# Fitting a nanobody to a helical face of an A/B barrel protein

A surface that mixes small hydrophobic side chains with amides and charges poses a double problem: a binder must cover the greasy parts without stranding polar groups away from water. The target here, a stress-response A/B barrel domain-containing protein from Pseudomonadota, offers such a surface, mostly on helices. Every structure and effect below comes from a computed assessment of the interface, not from measurement.

Target sequence: MIRHVVLIRFRSDMSEAQISAIFNELHELEGRLPGLRAITSGRSKSPEKMERGYMHGFVADFDDWDALQAYQDDLQHQNVGAKLVASAESGKEGILCFDIEVIDRAD

Starting nanobody: EVQLVESGGGLVQTGGSLRLSCTASGSILIFNFMGWYRQVPGTQYELVAGINSKGETIYEDSVKGRFTISRDNAKNTLYLQMNSLKPEDTGMYYCAGFRPRELSLSWGQGTQVTVSS

A model of the two together, with the target as the first chain:
């Protein structure tokens, strides 16, 4: 399983409603893209307060690397990705992407 | 760096047509997604039309059936054919190119479209 983690520093002129709308566009991919298991999204509620300005994020889980590739090639995802970069503070510097291959602990 | 330059804007009457062009200084094949955006007063950029490398297209609902996006990879040019123009279509139109895996978004300088009533 591939876990795709994205953390965003949105610009200060972005409202929570606008941010939620962007995440809702991502959630519309669920059930449509083969091998996309789930997308979860939200704002940090961490009591540690160590977000370093990356107050929002989402996690997308995929069956394998081919499923992640299909997600990256999808028109609706490409549109949302451009919107995320345009909405981030300092463009791509306000977006942190992290992909891991999740190790099955029953191995 | 690939630079994008828009052209084809201008003043047109309601019901008229314009064709916007976005010419790149290099190959547009590096962009997996390209789009035309317009700036609406008091808001951020709004996608008008987008096209990916597979030729799939997306349109804002208000322009569906009136606007057509296309790309010519041999000429490194993105087009927006704008028909049946309305005063609400008035704005600055920007071309942008995106590489999702690299999180790279390149913008043009914009071209003004003004639709008189």

Numbering runs sequentially along each chain, not by an antibody scheme. Swaps are always in the nanobody, and each mutant is compared with the parent, the best design so far.

## E56V

Does valine suit CDR2 better than E56? This mutant is expected to be a much weaker binder. Both side chains rest against target L75, but nanobody N52 loses its hydrogen bond to target Q78. The cost may lie in removing the charge or disturbing the loop.

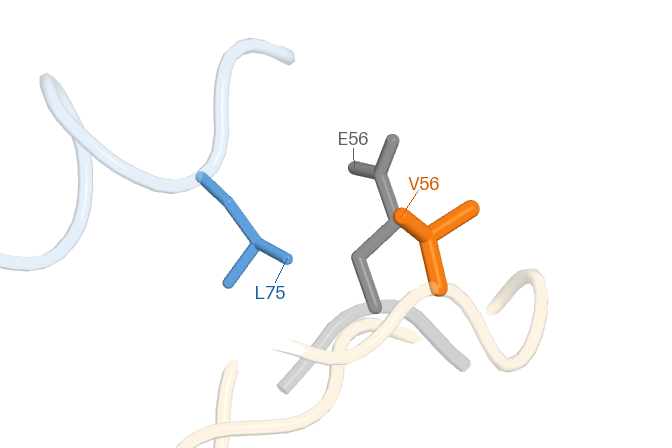
E56V beside target L75, with the old side chain gray, the new orange and target residues blue. The close-ups each come from a single predicted structure, whose polar contacts are dashed; some don't hold up in repeat predictions, and the text doesn't count them.

## F33Y and I58L

What if F33 in CDR1 gains a hydroxyl while I58 in CDR2 becomes leucine? The pair is predicted to weaken binding. Y33 keeps the ring's contacts and hydrogen-bonds to target N79, which L58 also reaches, but the bond to target Q78 disappears. A new hydrogen bond need not repay the cost of taking a hydroxyl out of water.

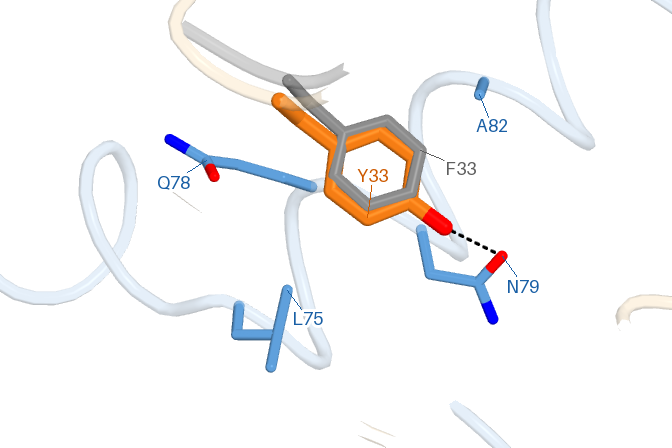
F33Y among target L75, Q78, N79 and A82.

## I58L and E102L

How does I58L fare alongside E102L in CDR3? Predicted binding stays about the same. Residue 102 only grazes target K92 either way. L58 adds target N79 and nanobody F98 adds target Q78, perhaps offsetting F33's lost contact with target A82 and N52's lost hydrogen bond. The parent stays.

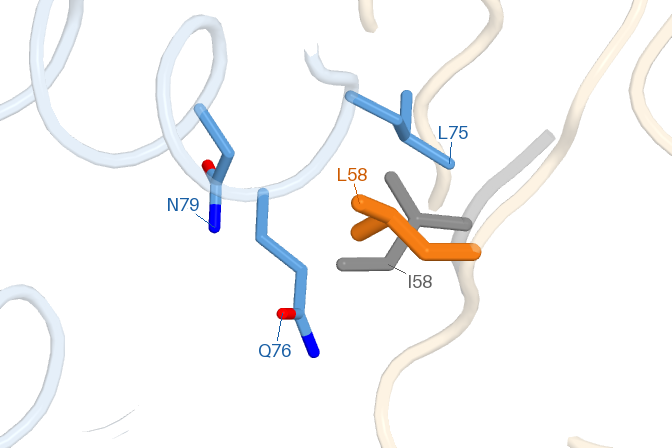
I58L near target L75, Q76 and N79.

## N52Y

Can tyrosine replace N52 in CDR2? The swap is predicted to weaken binding greatly. Asparagine touches target L75 and bonds to Q78, whereas tyrosine meets target R11 and G91 in a different binding orientation. The ring probably cannot fit where the small amide sits.

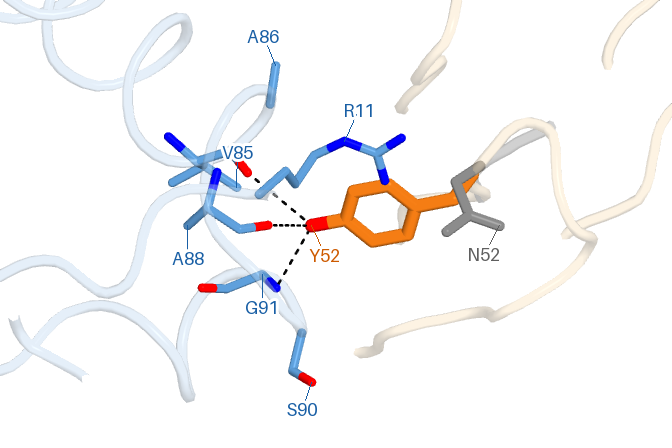
N52Y near target R11, V85, A88 and G91, with the old binder laid onto the new pose.

## F33H and F98L

What happens when F33 becomes histidine and F98, in CDR3, becomes leucine? A far weaker binder is expected. The parent's two rings cover a stretch from target L75 to V85, and the mutant has no reliable docking position. Lost hydrophobic surface is a plausible cause, though neither swap is tested alone.

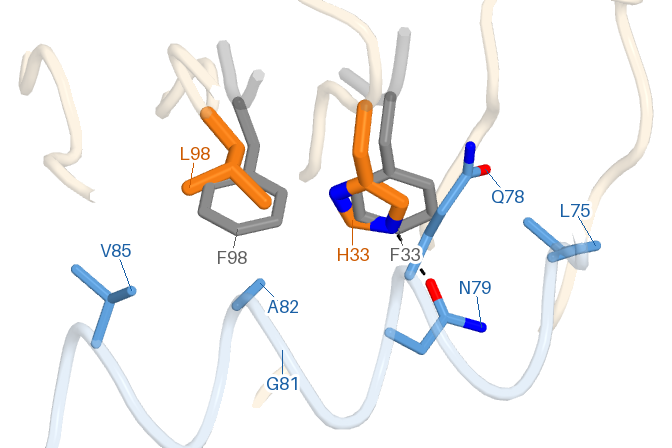
F33H and F98L with target L75, Q78, N79, G81, A82 and V85.

## I58F and P100G

How about a ring at 58 and glycine at CDR3 position 100? Together they are predicted to weaken binding. F58 touches only target L75, as isoleucine does, while G100 gives up proline's contact with target Q78. Glycine may also loosen the loop.

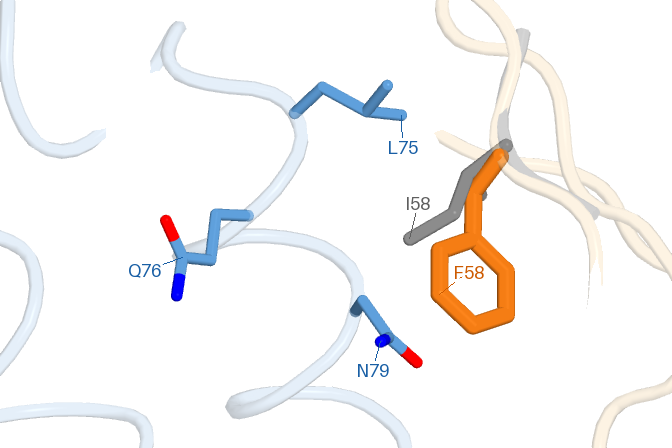
I58F near target L75, Q76 and N79.

## E56D and F98V

Can E56 and F98 shrink to aspartate and valine? The result is expected to be a much weaker binder. No convincing complex emerges, possibly because shorter side chains fall short of target L75 on one side and target G81, A82 and V85 on the other.

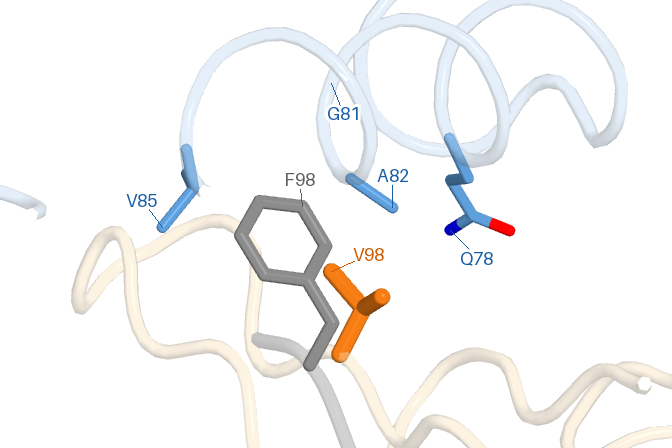
F98V with target Q78, G81, A82 and V85.

## K54Y

What does tyrosine do in place of K54 in CDR2? It leaves predicted binding essentially unchanged and is not kept. Lysine scarcely reaches target D73, while tyrosine lies against it. Covering a carboxylate with a ring probably earns little.

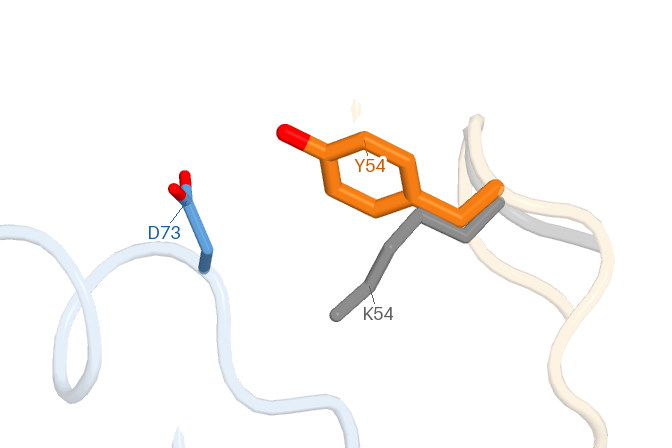
K54Y beside target D73.

## N32D and I58L

What if I58L comes with N32D in CDR1? This mutant is expected to be a stronger binder and becomes the parent. L58 spans target L75 and N79, where isoleucine meets only L75. N32 hardly touches target Q78, and D32 sits near target D73, which should repel it. The contacts do not explain the gain, and neither swap can claim it alone.

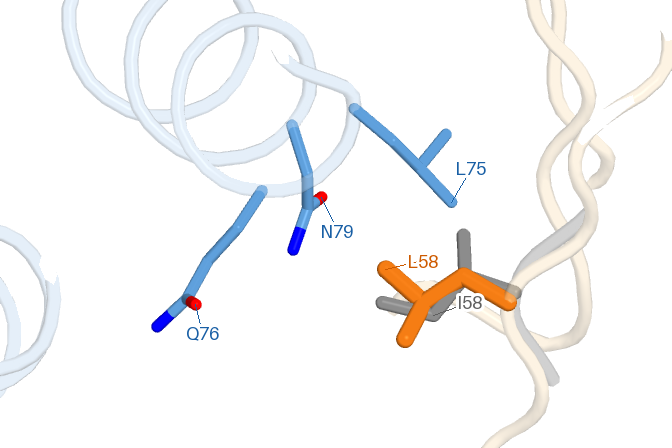
I58L with target L75, Q76 and N79.

## E56I and L105I

Does isoleucine suit both position 56 and CDR3 position 105? These swaps are predicted to weaken binding sharply. Their own contacts persist, including those from 105 to target A82, V85 and A86, but nanobody N52 leaves target L75 and framework residues meet target N79. As with E56V, the damage may be indirect.

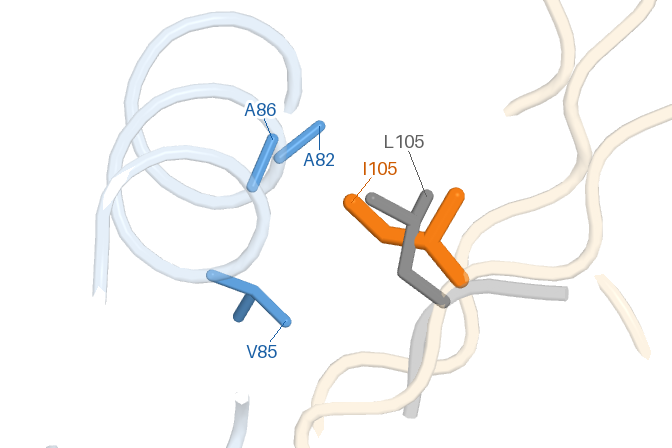
L105I against target A82, V85 and A86.

## F33T and N52T

Can threonine stand in for both F33 and N52? The prediction is a far weaker binder, with no dependable placement on the target. Threonine probably lacks both the ring's breadth across target L75, Q78 and N79 and the amide's reach to Q78.

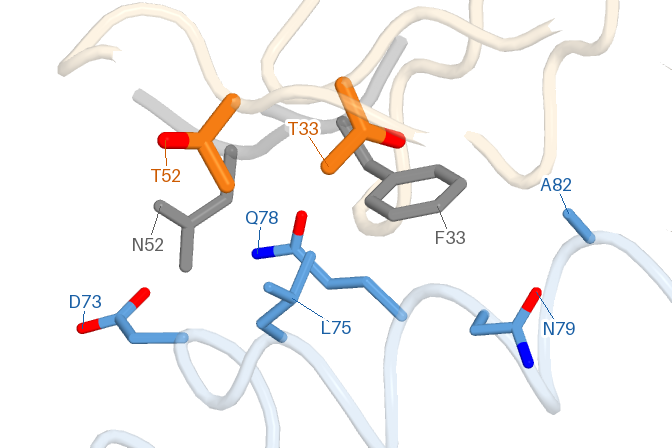
F33T and N52T with target D73, L75, Q78, N79 and A82.

## L58P and L105F

What follows from proline at 58 and phenylalanine at 105? Binding is predicted to weaken greatly, and the docking becomes uncertain. Proline may distort the backbone facing target L75 and N79, while the ring may crowd target A82, V85 and A86.

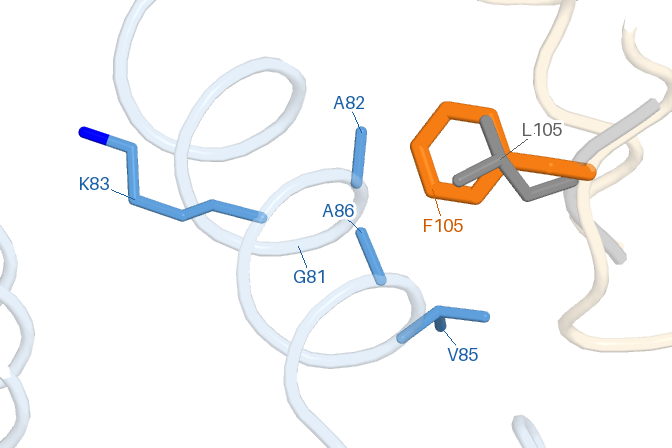
L105F near target A82, V85 and A86, with the mutant laid onto the parent's pose.

## R101G and L105F

And if L105F is paired with R101G in CDR3? This too is expected to be a much weaker binder, with no trustworthy arrangement. Glycine cannot reproduce arginine's side-chain reach to its hydrogen-bond partner, target Q69. The shared ring is a suspect, but is never tested alone.

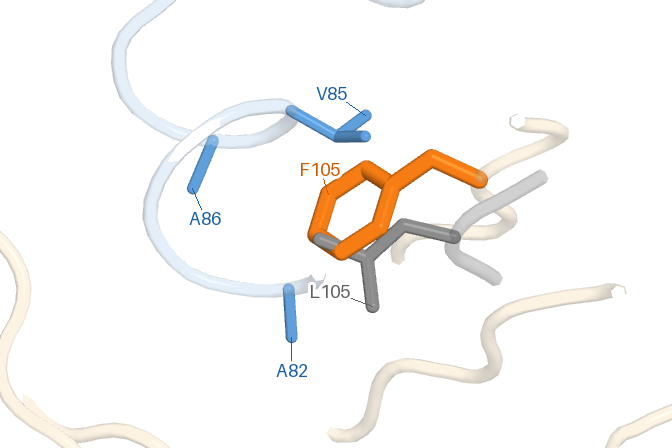
L105F with target A82, V85 and A86.

## R101K and L105V

How do the conservative swaps R101K and L105V fare? They are predicted to weaken binding. Lysine keeps the charge but loses the bond to target Q69, and valine no longer touches target A86. Nanobody F98 also slips off target V85. Reach seems to matter even within a chemical class.

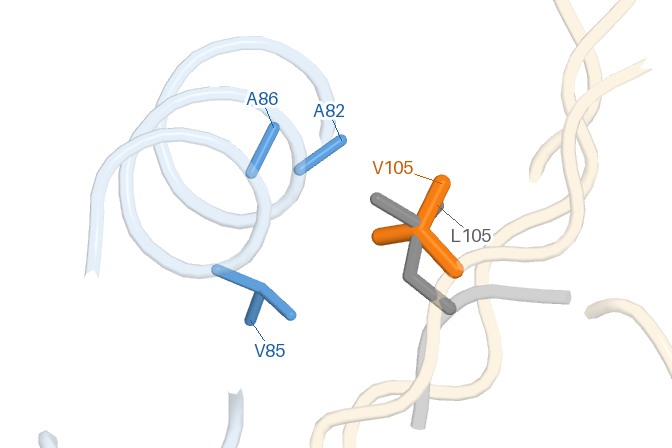
L105V with target A82, V85 and A86.

## L58Y and F98A

What if L58Y adds a ring while F98A removes one? A much weaker binder is expected, and its position is unresolved. Alanine probably leaves target G81, A82 and V85 uncovered, while tyrosine's effect near target L75 cannot be separated out.

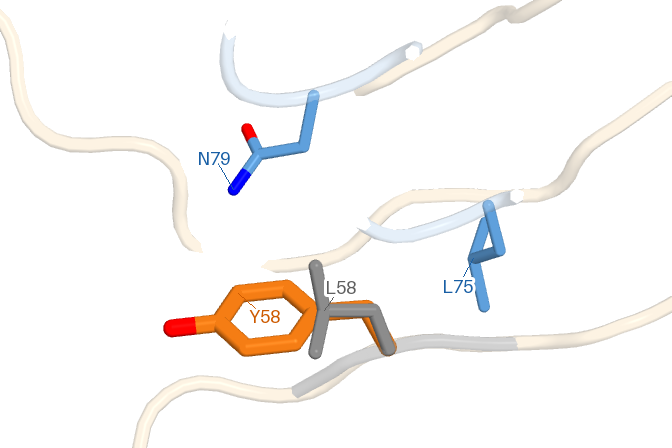
L58Y near target L75 and N79, with the mutant laid onto the parent's pose.

## F98G and R101H

How does CDR3 respond to F98G with R101H? The pair is predicted to weaken binding severely, leaving no credible complex. Glycine removes the ring lying over target G81, and histidine may be too short to reach target Q69.

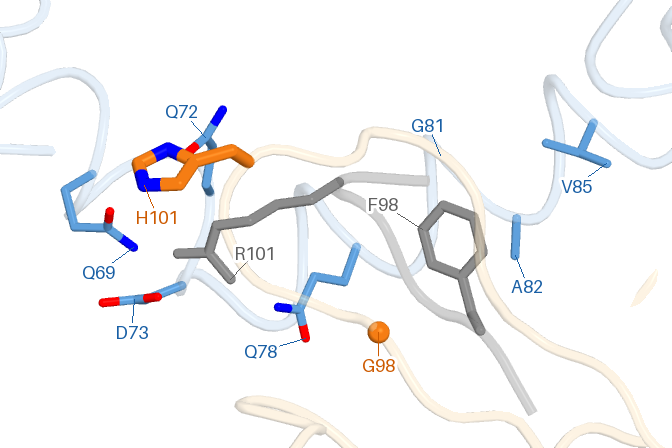
F98G and R101H with target Q69, Q72, G81, A82 and V85.

## P100V

Can valine take over from P100 in CDR3? The swap is predicted to strengthen binding and is carried forward. In the parent, proline only brushes target Q72, whereas valine settles against both Q72 and Q78, though nanobody L105 loses target V85. Valine's branches probably cover the glutamines' carbon stems, which glycine cannot do.

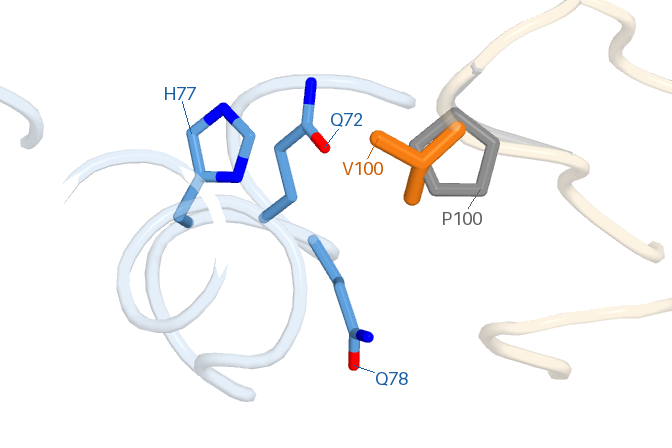
P100V with target Q72, H77 and Q78.

## D32R

What does reversing the CDR1 charge with D32R do? The mutant is expected to be a weaker binder. Aspartate only skims target Q78, and arginine forms a salt bridge with target D73. However, nanobody V100 loses target Q72 and R101 loses its bond to target Q69, so the bridge may come at CDR3's expense.

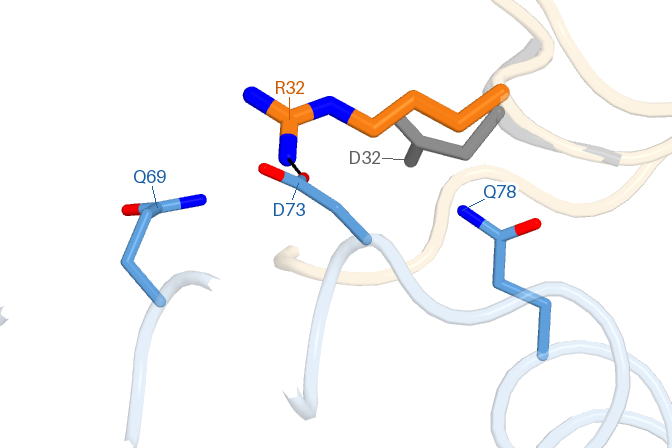
D32R with target Q69, D73 and Q78.

## N32D, I58L and P100V together

The best design carries these three swaps and is expected to be a much stronger binder than the starting nanobody.

Final sequence: EVQLVESGGGLVQTGGSLRLSCTASGSILIFDFMGWYRQVPGTQYELVAGINSKGETLYEDSVKGRFTISRDNAKNTLYLQMNSLKPEDTGMYYCAGFRVRELSLSWGQGTQVTVSS

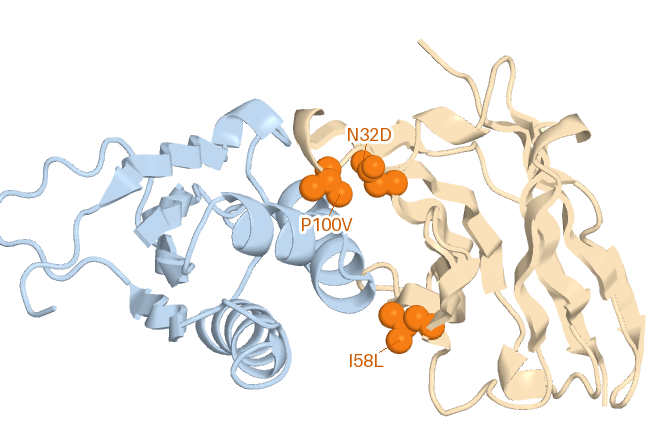
The final complex, with the target pale blue, the binder pale orange and the changed side chains as orange spheres.

The predictions favor a hydrophobic core of two nanobody rings: F33 over target L75, Q78 and N79, and F98 over target G81, A82 and V85. Around them they favor medium aliphatic side chains: L58 on target L75 and N79, V100 on target Q72 and Q78, L103 on target V85 and I95, and L105 on target A82 and A86. Hydrogen bonds come from a compact N52 to target Q78 and a long R101 to target Q69 and Q72, with acidic residues kept at nanobody positions 32 and 56.

Single swaps argue against tyrosine at 52, valine at 56 and arginine at 32. Paired swaps argue, less directly, against shrinking either ring, shortening R101 or reshaping L105. A new contact is best judged by what it displaces, since even a salt bridge can accompany weaker predicted binding.